Side-chain replacements in an antibody Fv against a DUF721 domain-containing protein

The target is a DUF721 domain-containing protein from Fibrobacteraceae, with the sequence: MMFAEDYPKKRRTDPKEHKLKSLTHAGVILAKVLSAGALGEKQYLFKLVSNIETLFGKPMSEHLKIVDLQDSVLVLKASNSVWKSESAYQKKAIIERCNGLLGVKYVKNIRFV

The starting Fv, numbered sequentially along each chain, is: VH: EVQLVQSGAEVKKPGSSVKVSCKASGYTDSRGYFSWVRQAPGQGLEWMGEILPIYGTAYYAQKFQGRVTITADESTSTAYMELSSLRSEDTAVYYCARTEVLDNNVLLYWGQGTLVTVSS VL: NFMLTQPHSVSESPGKTVTISCTRSSGSIGSVYVQWYQQRPGSAPTTVIYRDDERPSGVPDRFSGSIDSSSNSASLTISGLKTEDEADYYCQSGAILKKILVFGGGTKLTVL

Backbone model:
Amino acid sequence: MMFAEDYPKKRRTDPKEHKLKSLTHAGVILAKVLSAGALGEKQYLFKLVSNIETLFGKPMSEHLKIVDLQDSVLVLKASNSVWKSESAYQKKAIIERCNGLLGVKYVKNIRFV
Amino acid sequence: EVQLVQSGAEVKKPGSSVKVSCKASGYTDSRGYFSWVRQAPGQGLEWMGEILPIYGTAYYAQKFQGRVTITADESTSTAYMELSSLRSEDTAVYYCARTEVLDNNVLLYWGQGTLVTVSS
Amino acid sequence: NFMLTQPHSVSESPGKTVTISCTRSSGSIGSVYVQWYQQRPGSAPTTVIYRDDERPSGVPDRFSGSIDSSSNSASLTISGLKTEDEADYYCQSGAILKKILVFGGGTKLTVL
């Protein structure tokens, strides 16, 4: 599976669409911030979730959800076993794109739920 | 191709403020940072701060906290850096630079620089 | 906070190879990405290496970057030196869980 790169550099930066996705995941992130003390890691999680289409590109972004980031492990959920297998095969590439967005080499592994 | 064009050189008196603009043209992405870096004559590069235009979030180096304000106008792809309470040691070339989303700490595109001279 | 230390100057003859070091004072250099910038006299900086060892389009492959975790340092290597490579070179990195960018002090490369 390829990440989106032949797509024109003009990004879909529709604030409403991005905001709606962010609001859905923001509820999960806020609950984790209120229950956990690792504020810096929660900020990384928020950043990854808020940019999921940029990270994965279509169609992959429609089939992967970021569930959690804990102790440098990114927790993903795939919509079906085919997307799970494809994403697991591309684990290194996903880690590299996430770390590029973060600007640091924080994500070290991926787990699927 | 991304190009960054900055406003022209300025001569300022001590105690005044300066506001430098940086307009990005070509393909732009509001999820990339505008970063500001200065260079005093004969000196190295010094990071001042940056802004993420899509969220309006600005980050400042501790040295400049309270004197620098960085803003962006997403609709015009333009960032601004304002430095207040100018002193002679603020005489420098001020650069803007821009990241791409997937390279947030990489200053990949650089403006031509703006000389700000502070003298009485 | 941390510092990035570079030699003040290096020199080498055309056609030879030079390596410029960048040593991080605290925190692991392997936990961040290192960039290298070239600045010719009177010009704005340009990026020659990003994310430790990647080259932007248009940068010749004689420029390379590397990380040495044991000395907590990064290196820029320029092979086949040309007189046009005479410039100041700066390394740069950020920090884990902090939004800061730090430049090294710069290295003047002389090609003689």
């Amino acid at each position: 599976m390829m990440f989106a790169e032949d797509y024109p550099k003009k990004r879909r930066t529709d604030p409403k669409e991005h905001k709606l996705k962010s609001l859905t995941h923001a509820g999960v992130i806020l609950a984790k911030v209120l229950s956990a003390g690792a504020l810096g890691e929660k900020q990384y999680l928020f950043k990854l979730v808020s940019n999921i289409e940029t990270l994965f590109g279509k169609p992959m972004s429609e089939h992967l959800k970021i569930v959690d980031l804990q102790d440098s492990v990114l927790v993903l959920k795939a919509s079906n076993s085919v997307w799970k297998s494809e994403s697991a095969y591309q684990k290194k590439a996903i880690i590299e794109r996430c770390n590029g967005l973060l600007g640091v080499k924080y994500v070290k592994n991926i787990r699927f739920v | 191709e991304v190009q960054l064009v900055q406003s022209g050189a300025e001569v300022k008196k001590p105690g005044s403020s300066v506001k430098v603009s940086c307009k990005a043209s070509g393909y732009t992405d509001s999820r990339g940072y505008f970063s500001w870096v200065r260079q005093a004559p004969g000196q190295g590069l010094e990071w001042m701060g940056e802004i993420l235009p899509i969220y309006g979030t600005a980050y400042y180096a501790q040295k400049f906290q309270g004197r620098v304000t960085i803003t962006a106008d997403e609709s015009t792809s333009t960032a601004y850096m304002e430095l207040s309470s100018l002193r002679s040691e603020d005489t420098a070339v001020y650069y803007c630079a821009r990241t791409e989303v997937l390279d947030n700490n990489v200053l990949l595109y650089w403006g031509q620089g703006t000389l700000v001279t502070v003298s009485s | 906070n941390f510092m990035l230390t570079q030699p003040h100057s290096v020199s080498e003859s055309p056609g030879k190879t030079v390596t410029i070091s960048c040593t991080r004072s605290s925190g692991s250099i392997g936990s961040v990405y290192v960039q290298w910038y070239q600045q010719r006299p009177g010009s704005a900086p340009t990026t020659v290496i990003y994310r430790d060892d990647e080259r932007p389009s248009g940068v010749p492959d004689r420029f390379s970057g590397s990380i040495d975790s044991s000395s907590n340092s990064a290196s820029l290597t320029i092979s086949g030196l040309k007189t046009e490579d005479e410039a100041d070179y700066y390394c740069q990195s950020g920090a884990i869980l902090k939004k800061i960018l730090v430049f090294g002090g710069g290295t003047k490369l002389t090609v003689l």

All structures and binding outcomes described here are computed predictions, not experimental measurements.

1. With heavy Y55F, in CDR-H2, predicted binding is weaker, and the starting design remains the template. The tyrosine only grazes target S50, yet without its hydroxyl the Fv cannot be placed reliably on the target. So marginal a contact does not explain the loss.

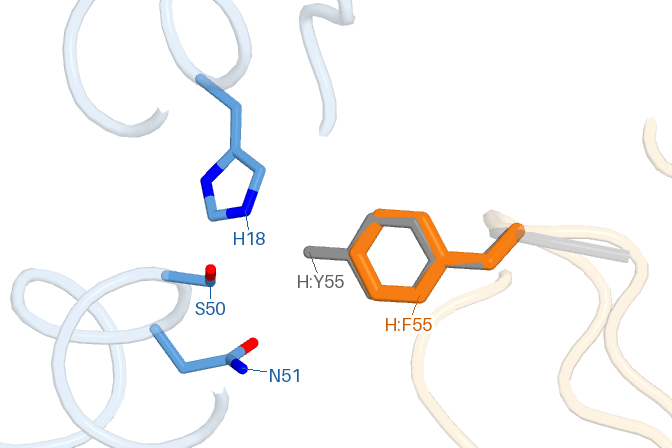
Heavy Y55F is overlaid on the template pose, with the old side chain gray, the new one orange and target H18, S50 and N51 blue. In every panel, a dashed line is a polar contact in that particular model; the discussion ignores those that don't recur across predictions.

2. Light D52E, in CDR-L2, ranks lower and is set aside. The aspartate forms a salt bridge with target K105, whereas the glutamate variant yields no dependable model of the complex. Since the charge is conserved, the extra methylene probably spoils the fit.

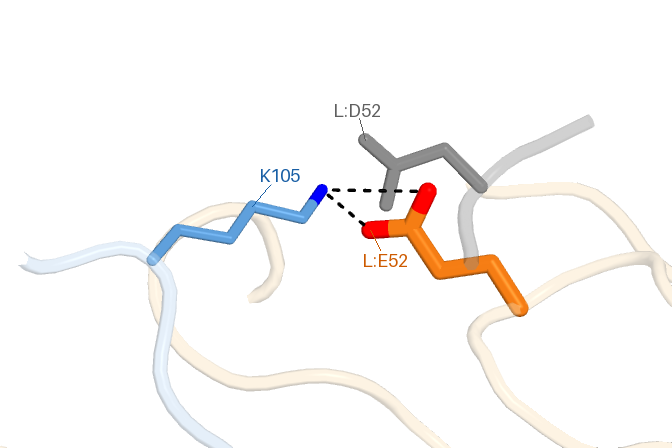
Light D52E is shown beside target K105.

3. Light L97F, in CDR-L3, comes out ahead in the prediction and becomes the template. Like leucine, phenylalanine rests against target G40 and Y44 and hydrogen-bonds to Y44 through its backbone, but it also reaches target Y106. The Fv shifts, and light R51 gains a hydrogen bond to the backbone of target E96. A broad aromatic ring plausibly suits a surface lined by two tyrosines.

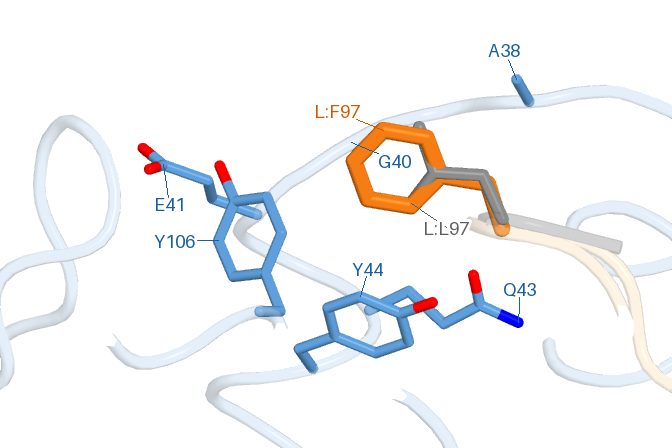
Light L97F is shown with target G40, Y44 and Y106, the earlier binder superposed on the new pose.

4. Light V32I, in CDR-L1, is predicted to bind far more weakly and is discarded. The valine hydrogen-bonds to target K105 through its backbone; with isoleucine, no trustworthy binding arrangement emerges. Both residues offer the same backbone atoms, so the added methyl group may act indirectly, by crowding the loop.

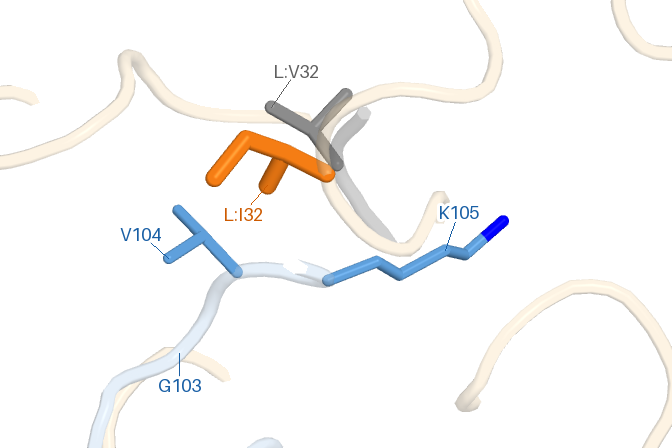
Light V32I is overlaid on the template pose near target G103, V104 and K105.

5. The modelled interface improves with light I96L, in CDR-L3, and the replacement is carried forward. In the template, isoleucine lies against target V104 alone, while leucine, in an adjusted pose, meets both V104 and Y106. The two residues are isomers, which suggests that the position of the branch, rather than size, decides the fit.

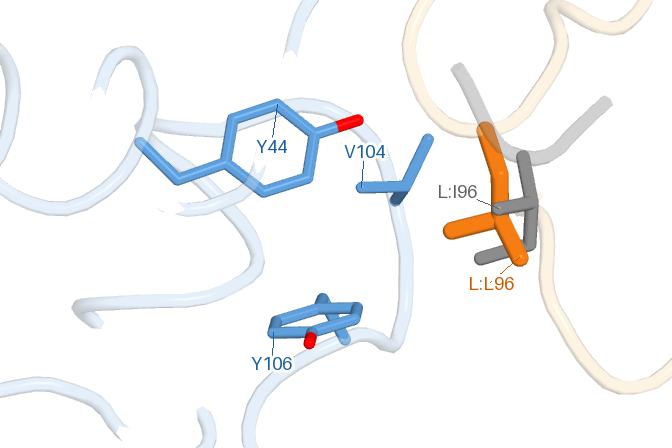
Light I96L is shown among target Y44, V104 and Y106.

6. Heavy Y59R, in CDR-H2, comes out behind in the prediction and is not kept. The tyrosine has no consistent partner. Arginine reaches the target's N-terminus, hydrogen-bonding to the backbone of M1 and lying against E5 in a salt bridge. The Fv also moves, and engaging this possibly flexible end may cost more than it returns, although the contacts alone do not show why.

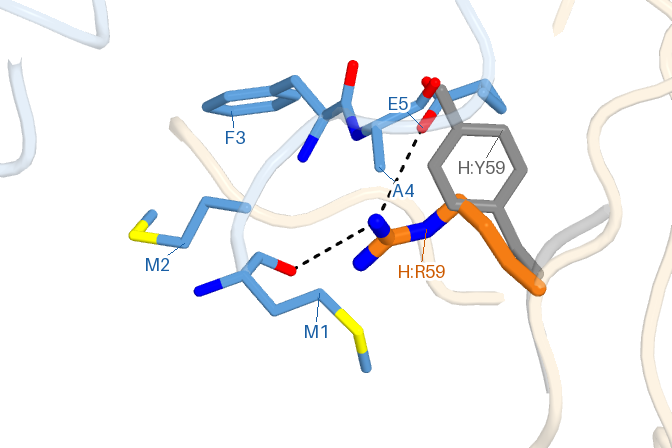
Heavy Y59R is shown with target M1 to E5, the earlier binder superposed on the new pose.

7. Predicted binding is weaker with light S31M, in CDR-L1, so the template stands. Methionine preserves the backbone-to-backbone hydrogen bond with target K105 and adds packing against target Y106 and K108. However, the pose changes and heavy N104 loses its packing against target L101. The longer side chain may gain local contact at the expense of fit elsewhere.

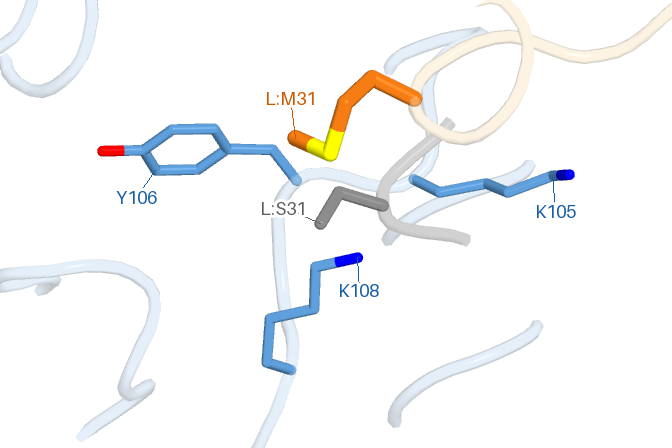
Light S31M is shown beside target K105, Y106 and K108.

8. Light R51G, in CDR-L2, ranks about level with the template, which is retained. At this stage the arginine only brushes target E96 and G100, and glycine, in a shifted pose, makes no lasting contact. The long, charged side chain therefore appears to contribute little.

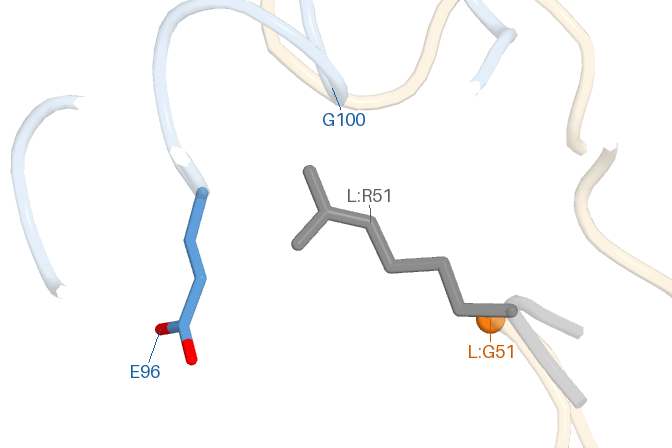
Light R51G is shown near target E96 and G100.

9. Heavy Y59M leaves predicted binding essentially unchanged and is not adopted. Although the pose moves, neither tyrosine nor methionine consistently touches the target. This CDR-H2 position seems to accept either uncharged side chain without supporting the interface.

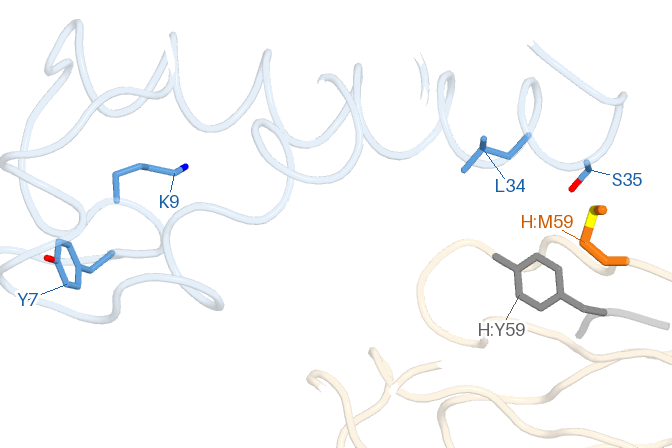
Heavy Y59M is shown with target Y7, K9, L34 and S35.

10. With light F97E, the modelled interface deteriorates sharply, and phenylalanine stays. Glutamate gives up the packing against target G40, Y44 and Y106, together with the backbone hydrogen bond. As the Fv moves, light Y33 parts from target V104, light L96 from target Y106, and heavy Y33 loses a hydrogen bond to target K47. New contacts, of heavy L102 with target L55 and light G30 with target K105, do not compensate. A carboxylate is probably ill-suited to a patch that accommodates leucine and prefers phenylalanine.

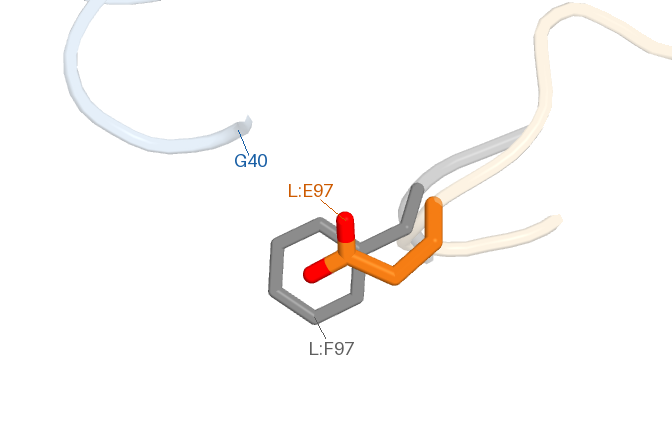
Light F97E is shown with target G40, the earlier binder superposed on the new pose.

11. Heavy N105L, in CDR-H3, ranks far lower and is dropped. Asparagine sits against target G103 and hydrogen-bonds to its backbone, whereas leucine, similar in size but lacking the amide, scarcely reaches it. The shifted complex also loses the hydrogen bonds from heavy Y33 to target K47 and light V32 to target K105, and the packing of heavy N104 against target L101. The amide likely helps hold the Fv in register.

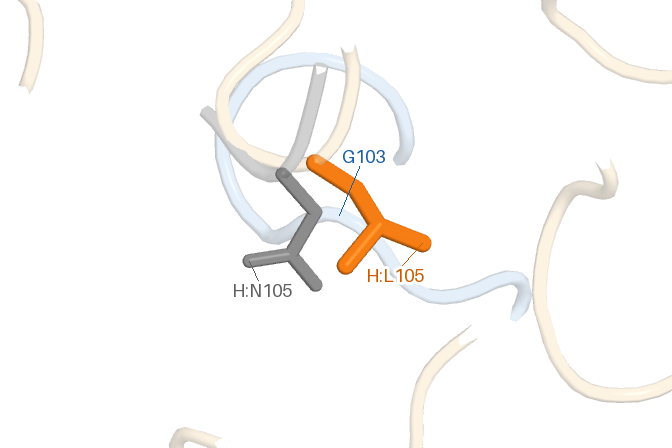
Heavy N105L is shown beside target G103.

12. Heavy A58T, in CDR-H2, comes out even in the prediction, leaving the template as it is. Neither residue has a stable contact with the target. The hydrogen bond between heavy Y33 and target K47 disappears without evident cost, suggesting that its loss is not the main cause of the declines in the preceding two rounds.

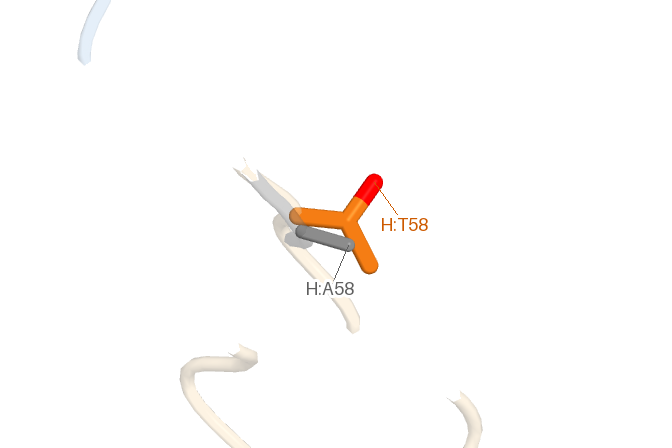
Heavy A58T is shown with the earlier binder superposed on the new pose and no target residue close enough to draw.

13. Predicted binding is much weaker with light R51Y, which is rejected. Where arginine makes only glancing contact, tyrosine presses against target G100 and hydrogen-bonds to its backbone. The Fv shifts, separating heavy Y33, V101 and N104 from contacts with target K47, T54 and L101, respectively, and bringing light K99 near the like-charged target K47. Since glycine is tolerated here, the rigid ring is a likelier cause than the missing charge.

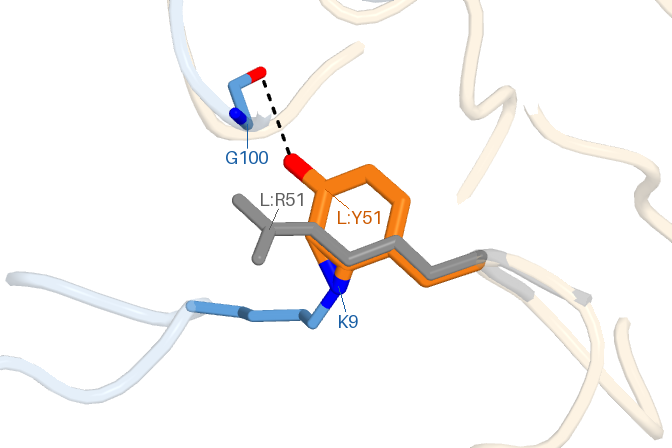
Light R51Y is shown with target K9 and G100, the earlier binder superposed on the new pose.

14. Light S31D is predicted to bind more tightly and enters the template. Aspartate keeps the backbone hydrogen bond with target K105 and adds a salt bridge to target K108, while the adjusted pose brings light F97 against target G37. Set beside the methionine of round 7, this suggests that the lysine-rich loop rewards a short, complementary charge more than added nonpolar surface.

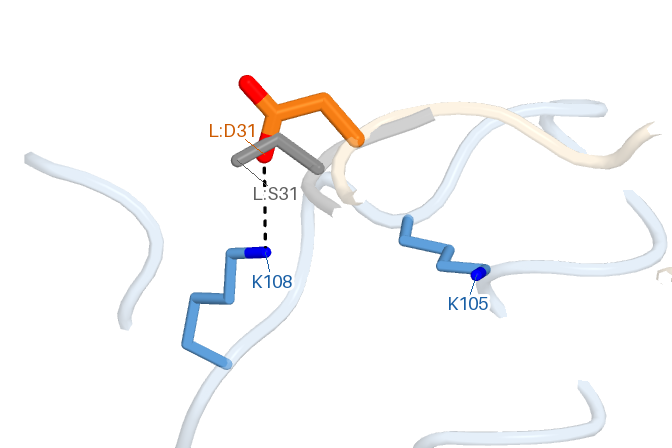
Light S31D is shown beside target K105 and K108.

15. Heavy V101L, in CDR-H3, makes no appreciable difference to the ranking, and valine is retained. Valine leans on target T54, whereas leucine meets target L101, against which heavy N104 then no longer packs. The replacement seems to redistribute contact without a net gain.

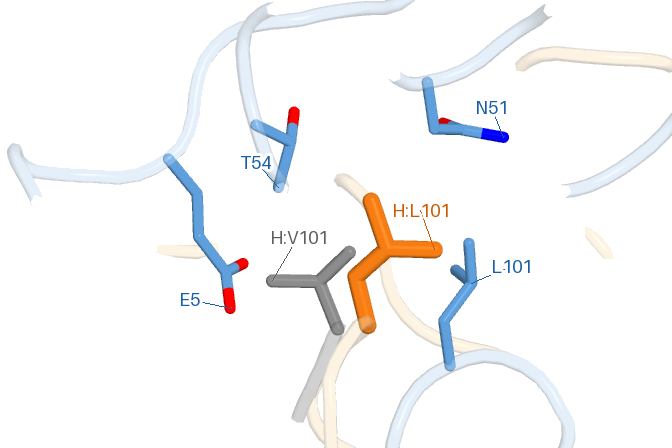
Heavy V101L is shown with target E5, N51, T54 and L101, the earlier binder superposed on the new pose.

16. Heavy D103N, in CDR-H3, ranks higher and is carried forward. Aspartate and asparagine both merely skim target G100, but the neighbouring heavy N104 exchanges its packing against target L101 for contact with target L102 and G103. Removing the charge while keeping the shape may let the loop settle more favorably, though the residue's own contacts do not account for the gain.

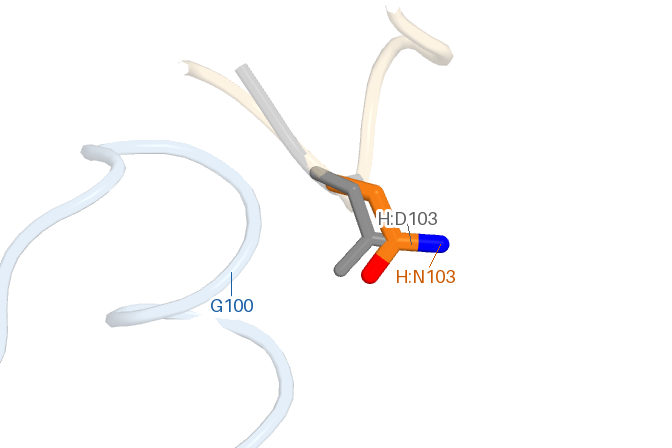
Heavy D103N is shown near target G100.

17. Light Y33T, in CDR-L1, comes out far behind in the prediction, and the template is unchanged. The tyrosine spreads across target N99, G103, V104 and K105; with threonine, the placement of the Fv becomes uncertain. A small, branched side chain presumably cannot cover the surface spanned by the ring.

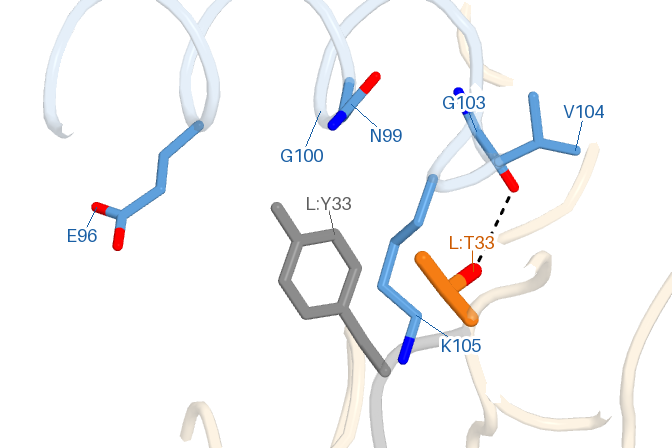
Light Y33T is shown among target E96, N99, G100, G103, V104 and K105.

The best design of the series combines light S31D/I96L/L97F with heavy D103N. It ranks far higher than the starting Fv, and its interface is predicted with confidence.

Its sequence is: VH: EVQLVQSGAEVKKPGSSVKVSCKASGYTDSRGYFSWVRQAPGQGLEWMGEILPIYGTAYYAQKFQGRVTITADESTSTAYMELSSLRSEDTAVYYCARTEVLNNNVLLYWGQGTLVTVSS VL: NFMLTQPHSVSESPGKTVTISCTRSSGSIGDVYVQWYQQRPGSAPTTVIYRDDERPSGVPDRFSGSIDSSSNSASLTISGLKTEDEADYYCQSGALFKKILVFGGGTKLTVL

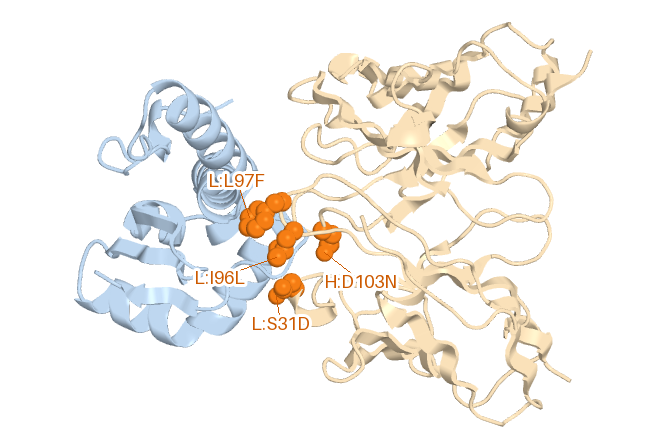
The whole final complex is shown with the target pale blue, the binder pale orange and the side chains that differ from the start as orange spheres.

The predictions favor a binder that grips the target loop from G103 to K108 and the helix end preceding it. On the light chain, this means a broad aromatic residue at position 33 and short acidic side chains at 31 and 52, paired with target K108 and K105, respectively. The backbones of light D31 and V32 also hold target K105. The adjoining patch of target G40, Y44, V104 and Y106 is best matched by hydrophobic residues, with leucine preferred at light 96 and phenylalanine at light 97.

On the heavy chain, the predictions favor neutral amides in CDR-H3. Asparagine outranks aspartate at 103, while N104 and N105 hydrogen-bond to the target backbone. Heavy V101 and L102 supply nonpolar contact with target T54, which also takes a hydrogen bond from heavy R31. The roles of heavy R31, L102 and N104 rest on modelled contacts alone, since none is replaced.

The predictions disfavor lengthening light V32 or D52 by even one carbon, shrinking light Y33, placing an acid at light 97, or exchanging the amide of heavy N105 for a hydrophobic group. Tyrosine at light 51, methionine at light 31 and arginine at heavy 59 are also best avoided. Each adds contacts yet ranks lower, so a new contact has to be judged together with its effect on the rest of the modelled interface.